Substitutions in a minibinder against a switchgrass FAR1 domain protein

A tryptophan on one of the target's helices stood out at this site, with methionine, lysine and leucine side chains of the binder gathered around it. The target was a FAR1 domain-containing protein from Panicum virgatum, possibly a single domain of it, and the binder was a two-helix design of 64 residues. All structures and effects of sequence changes were computed predictions, not measurements.

Target sequence: MSFKSENDAYQIYNAYARRISFSIRKSTTRLKPDGTVYQKHMVCSNQGQRAKHSKHQTSKENATKRTCCDARIQFSVSREEIWTVQKIVFDHNHYLASPNKVNKLRSQRRIKEADKQLISQIREAGIQPAKVYEFFKQWYGGVENVPFTLMDCNNMIGRERRKYLPSNDAQTLLEYLKNKQLEDPTFFMPYN

Starting binder sequence: SKEIEELKEVLDEMGAKLIRMMRKFHDLKKAGRDEEAALLRRILRIAFRHHFQLTVKLHRLKNQ

In silico complex, binder last:
Amino acid sequence: MSFKSENDAYQIYNAYARRISFSIRKSTTRLKPDGTVYQKHMVCSNQGQRAKHSKHQTSKENATKRTCCDARIQFSVSREEIWTVQKIVFDHNHYLASPNKVNKLRSQRRIKEADKQLISQIREAGIQPAKVYEFFKQWYGGVENVPFTLMDCNNMIGRERRKYLPSNDAQTLLEYLKNKQLEDPTFFMPYN
Amino acid sequence: SKEIEELKEVLDEMGAKLIRMMRKFHDLKKAGRDEEAALLRRILRIAFRHHFQLTVKLHRLKNQ
Repeated sequence: MSFKSENDAYQIYNAYARRISFSIRKSTTRLKPDGTVYQKHMVCSNQGQRAKHSKHQTSKENATKRTCCDARIQFSVSREEIWTVQKIVFDHNHYLASPNKVNKLRSQRRIKEADKQLISQIREAGIQPAKVYEFFKQWYGGVENVPFTLMDCNNMIGRERRKYLPSNDAQTLLEYLKNKQLEDPTFFMPYN
Repeated sequence: SKEIEELKEVLDEMGAKLIRMMRKFHDLKKAGRDEEAALLRRILRIAFRHHFQLTVKLHRLKNQ
């Protein structure tokens, strides 16, 4: 996953963070000996600790801003100044803020399709169908709202695999596998 | 375009659900239900990655 500039990379991570209801800040910059950037972090605003002296002032709002949250995105920067996602940490060690607004008309068909893709990815990670179904019961707010069955969860890997492989070019598949490798370092690229 | 607006709706809906499930994850941890919290964390890592990939797709569509 690569971007043409720092601003482009920031805009994407910021758009993601806004929808997930957390704030980001630019962090760690690593330089080559010639002074050019080769690595940059963008982090959750709760990342790290407050300055040591400020914790003695009992400033309650400031004390809750940083919880040593590890959520971040790391970029490598090429000679051509191409920003490539190197690592993403999705975990937050704090509650997220409430969502902004959800009073929109929903594209139910498109939402169901995106959820089927998610089911397939969760099953591919080796999580048992019954446990996947229990997650989606809560995802939809009750079993009566789940638009599929446990049997559908059992069959999702086959349908999602066919969708990616036969309907998309090799570049799309390679990008998908590359992104899985970046999040889970034990995941292998199947083409060696 | 229609595709862009539909993807925005998907991302908004999934985002709200992810926030609610993160609350449940932290509630499980506070209750000492560590096995359930660990399983939910595994699922949520996959679900957040999926949401981020769709965020990148939306950005690419908007810049075509």

Each mutant was made from the best design so far and compared with it. Substitutions always refer to the binder.

1. R49Y replaced an arginine in the second helix that rested against the target's F90. Predicted binding was level with the starting design. The tyrosine kept F90 and also reached the target's M1 and I88, but salt bridges elsewhere rearranged, and the broader contact brought no net benefit. R49 stayed.

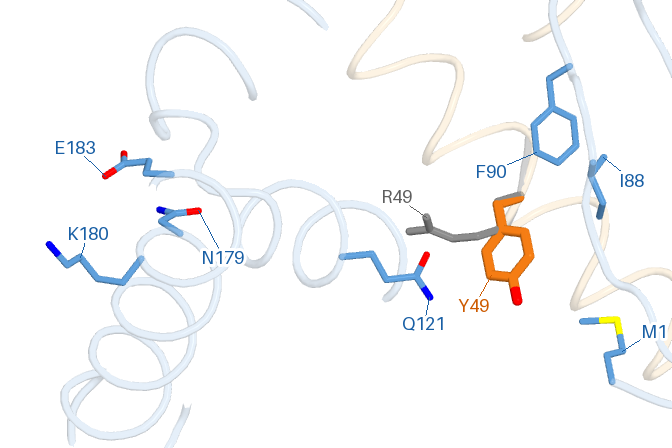
R49Y near the target's M1, I88 and F90, with the old side chain gray, the new one orange and target residues blue. The close-ups each come from a single predicted structure, whose polar contacts are dashed; a bond that most other predictions lack is treated as absent in the text.

2. A16F, R20P and R60Y came together. A16 had touched the target's P99, R20 had hydrogen-bonded to the backbone of its Q138 and W139, and R60 had grazed its M1 and S2. The combination made for a worse predicted binder. F16 lay against the target's V102 and N103, and Y60 engaged its S2 and F3, but P20 made no lasting contact. Proline may have disturbed the first helix, though no substitution was tested separately.

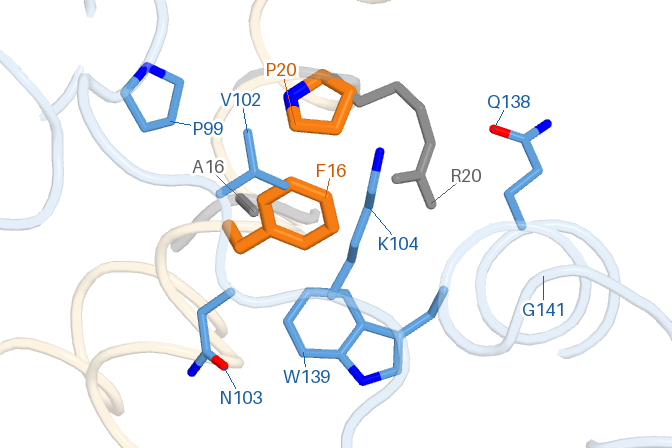
A16F and R20P with the target's P99, V102, N103, Q138 and W139.

3. G15I, L18I and R20Q all altered the first helix. G15 had skimmed the target's R19 and I20, L18 had touched its I20 and W139, and R20 had bonded to its backbone. Predicted binding got far worse. I15 pressed against R19 and I20, I18 lost W139, and Q20 found no steady partner. The binder shifted, losing contacts with the target's S107 and R110. Bulk in place of glycine may have pushed it aside, but the three effects could not be separated.

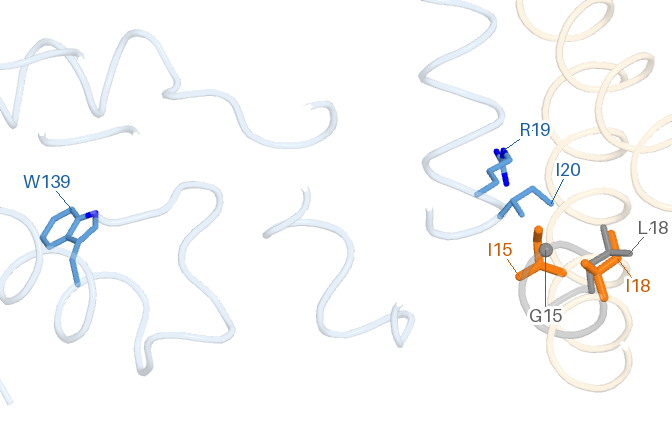
G15I and L18I with the target's R19, I20 and W139.

4. L11R changed a first-helix leucine that leaned on the target's R19. Predicted binding suffered badly, and the binder could no longer be placed reliably on the target. That left no contacts to interpret, but the substitution probably both removed a close nonpolar fit and set two positive charges side by side.

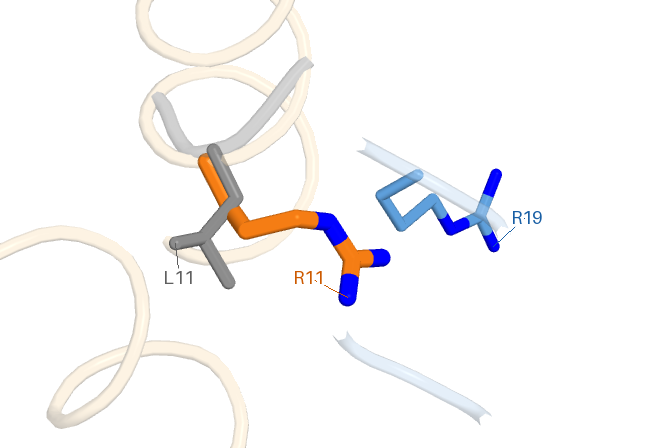
L11R and the target's R19.

5. M22Q replaced a first-helix methionine lying against H92 and L96 in a target loop. This mutant was a stronger predicted binder and became the best design so far. Glutamine kept the L96 contact and hydrogen-bonded to the backbone of the target's H94 and L96. Loops often leave backbone groups exposed, and an amide of about methionine's length could probably satisfy them where methionine could not.

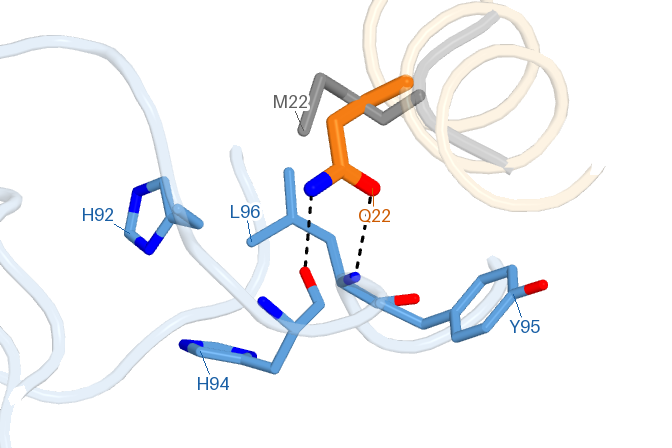
M22Q with the target's H92, H94, Y95 and L96.

6. L11E put a negative charge in place of the leucine touching the target's R19. Predicted binding went down. Glutamate did form a salt bridge with R19, but the binder's H51 lost that residue, and its K30 lost the target's Y95. Since both charges had fared poorly here, leucine's nonpolar fit seemed to matter more than charge pairing.

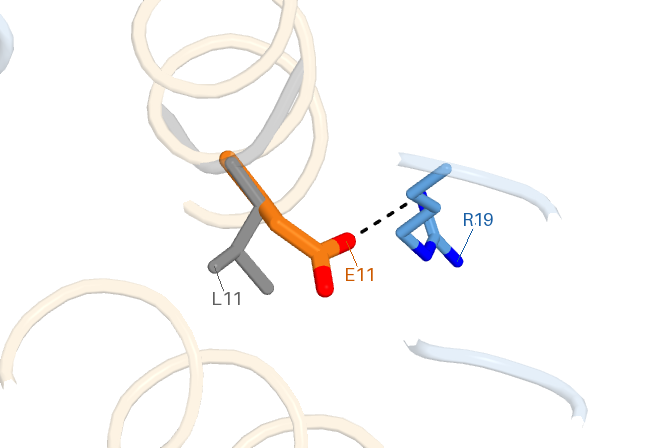
L11E and the target's R19.

7. K8E, K30A and H50R were combined. K8 had brushed the target's R19, and K30 had touched its Y95. H50, in the second helix, had rested on the target's L118 and Q121 and hydrogen-bonded to Q121 and the A114 backbone. The set made for an essentially unchanged predicted binder and was not kept. E8 remained peripheral, A30 lost Y95, and R50 bonded to the target's Q117 instead. The lost contacts were perhaps dispensable, or offset by new ones.

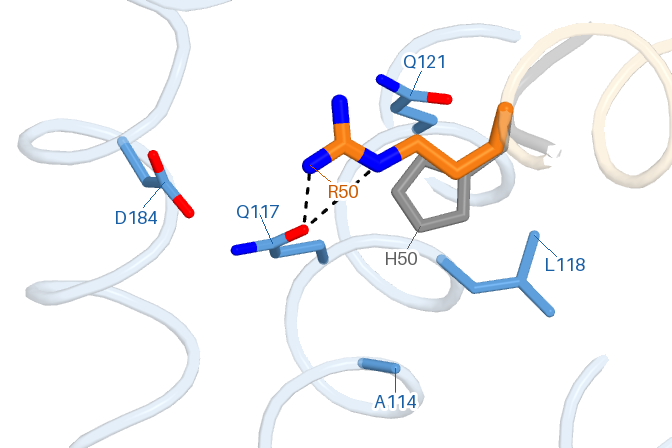
H50R with the target's A114, Q117, L118 and Q121.

8. L11Q, R45E and R60Q replaced the leucine at the target's R19, an arginine salt-bridged to its D91, and the arginine loosely near its M1 and S2. Predicted binding got worse. Q11 hydrogen-bonded to R19, E45 left D91 for the target's F90, and Q60 made no stable contact. Placing an acid near D91 was a plausible cause, as was losing the leucine.

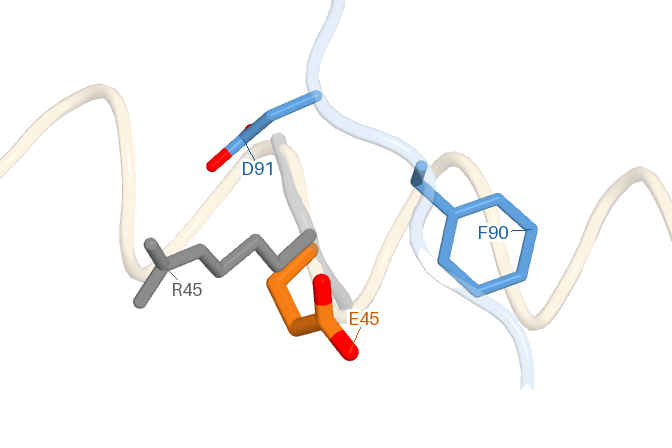
R45E with the target's F90 and D91.

9. K8E, on its own, reversed a first-helix charge at the fringe of the target's R19. Predicted binding was essentially unaffected. The glutamate hardly met R19 either, and a new salt bridge between the binder's D12 and the target's K101 brought no evident gain. Position 8 was probably too peripheral to matter, and the lysine stayed.

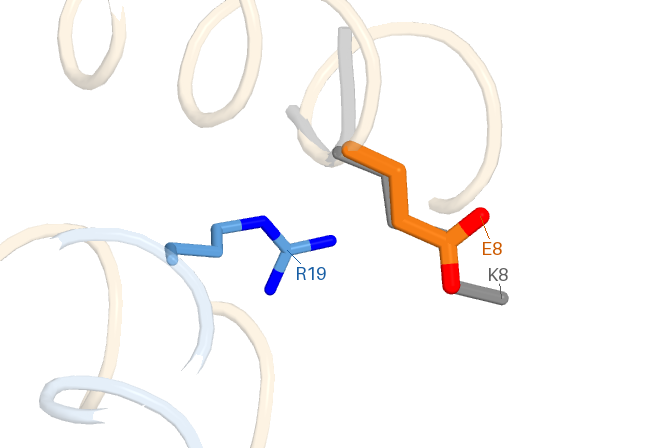
K8E and the target's R19.

10. R20K swapped out the arginine that hydrogen-bonded to the backbone of the target's Q138 and W139. The mutant was predicted to be an equally effective binder and was not adopted. Lysine held no steady target contact, so those bonds apparently contributed little. Their loss alone was therefore unlikely to explain mutants 2 and 3.

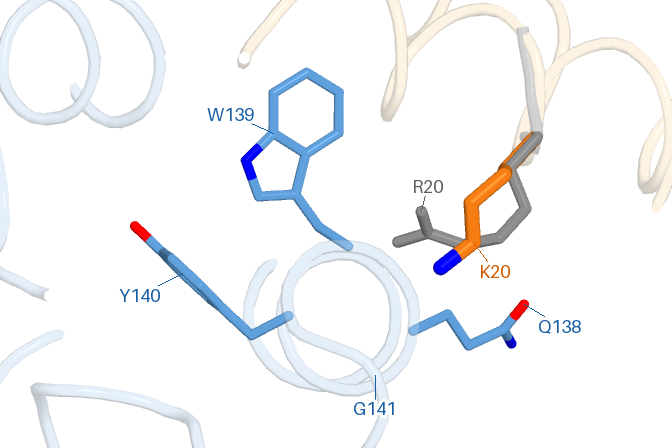
R20K with the target's Q138, W139 and Y140.

11. E13N, K17R and H50F spanned both helices. E13 had touched the target's I111, K17 had lain against its W139, and H50 had engaged its A114, L118 and Q121. Predicted binding went up, and all three were carried forward with M22Q. N13 added contact with the target's L105, while R17 kept W139 and hydrogen-bonded to its backbone. F50 gave up histidine's hydrogen bonds to lie across the target's Q117, L118 and Q121, a surface that may suit a nonpolar ring. The gain could be credited only to the set.

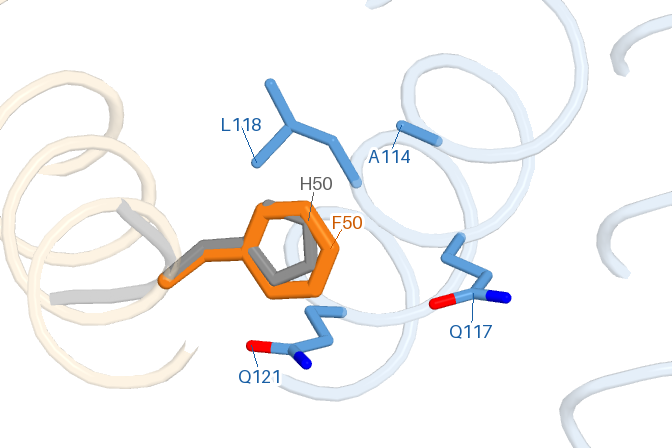
H50F with the target's A114, Q117, L118 and Q121.

12. K8E, L11I and R17M changed the two residues near the target's R19 and the arginine bonded to its W139. Together they made for a worse predicted binder. E8 stayed marginal, I11 still touched R19, and M17 contacted the target's W139 and Y140 without the backbone bond. As K8E had been neutral earlier, the lost bond or isoleucine's different branching seemed likelier causes.

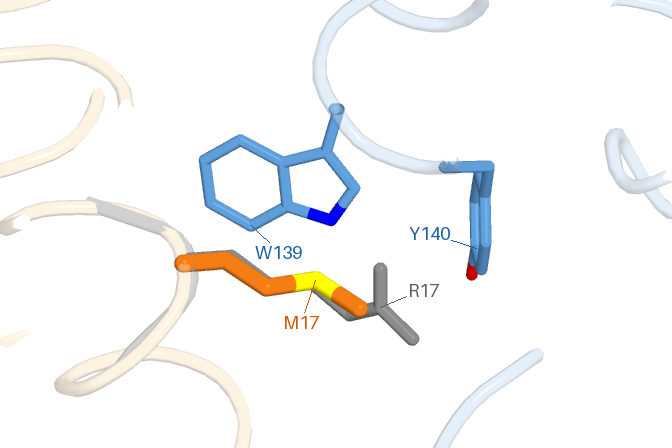
R17M with the target's W139 and Y140.

13. R41Y replaced a second-helix arginine that rested against the target's D91. Predicted binding got worse. Tyrosine hydrogen-bonded to D91, but the binder's R45 lost its close fit against that residue. The aspartate probably favored a flexible, positive neighbor over a neutral ring.

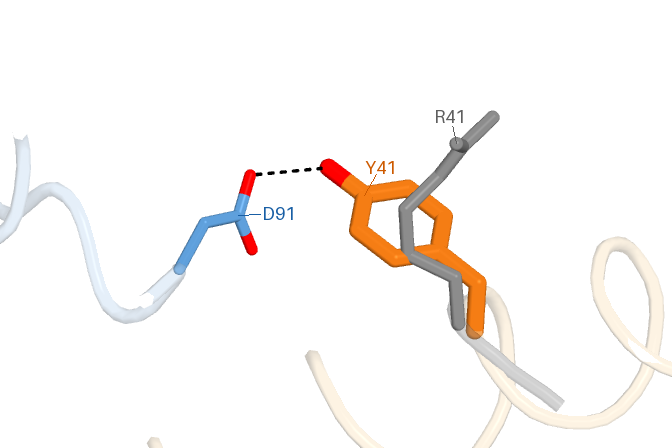
R41Y and the target's D91.

14. R60P changed an arginine late in the second helix that only grazed the target's M1 and S2. Predicted binding suffered. Proline made no lasting contact, and the interface changed too little to explain the drop. It may have distorted the helix near the binder's V56 and H59, which both touched the target.

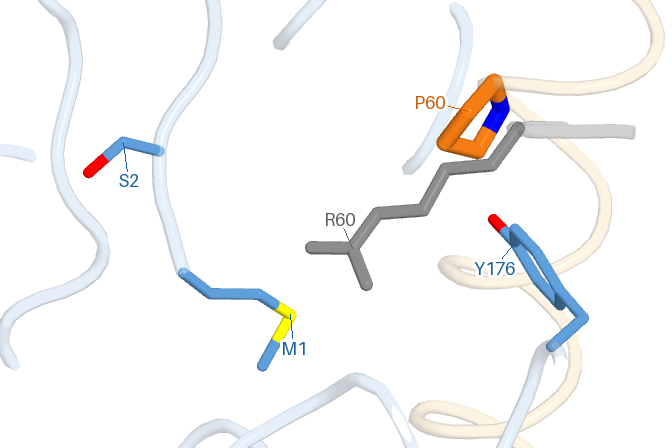
R60P with the target's M1 and S2.

15. L11I, F48M and H51F came as a set. L11 had touched the target's R19, F48 its I20, F90 and L96, and H51 its R19 and I20. The mutant was a weaker predicted binder. I11 kept R19, M48 lost L96, and F51 added the target's Y16, while the binder's T55 lost the target's A15. Poorer fit in this nonpolar patch was possible, but no single substitution could be blamed.

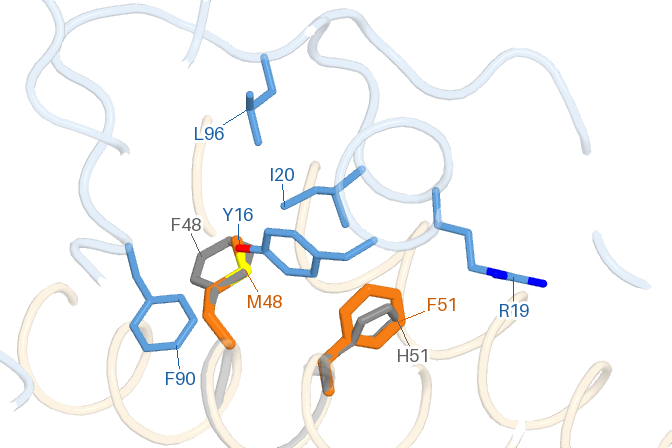
F48M and H51F with the target's Y16, R19, I20, F90 and L96.

The best design overall was mutant 11, carrying E13N, K17R, M22Q and H50F. It was predicted to bind far better than the start, with a confidently modelled interface.

Final binder sequence: SKEIEELKEVLDNMGARLIRMQRKFHDLKKAGRDEEAALLRRILRIAFRFHFQLTVKLHRLKNQ

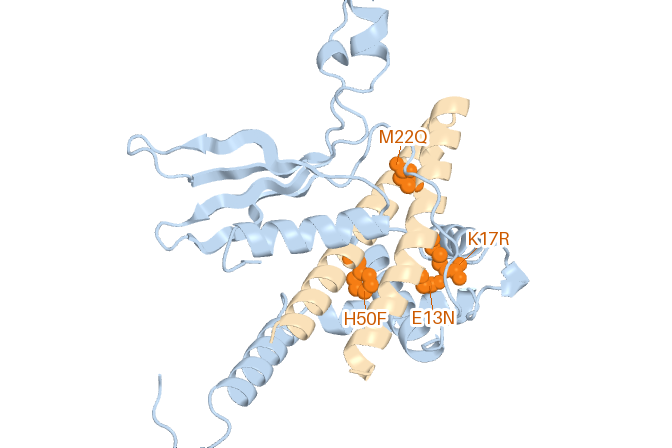
The final complex, with the target pale blue, the binder pale orange and side chains that differ from the start as orange spheres.

The predictions favored a nonpolar core with well-placed polar groups around it. In the final model, the binder's M14, L18 and M21 surrounded the target's W139, I43 met its I122 and F135, and F48 and F52 covered the patch around its F90, though most of these were never varied. The clearest single gain was glutamine at binder position 22, bonding to the target's loop backbone. Asparagine at 13, arginine at 17 and phenylalanine at 50 were favored as a group. Leucine at 11 suited the target's R19, and arginine at 41, probably also at 45, suited its D91. Binder positions 8, 20 and 49 each tolerated a single substitution without gain. The predictions argued against either charge at 11, proline within the helices and, less certainly, bulk at 15.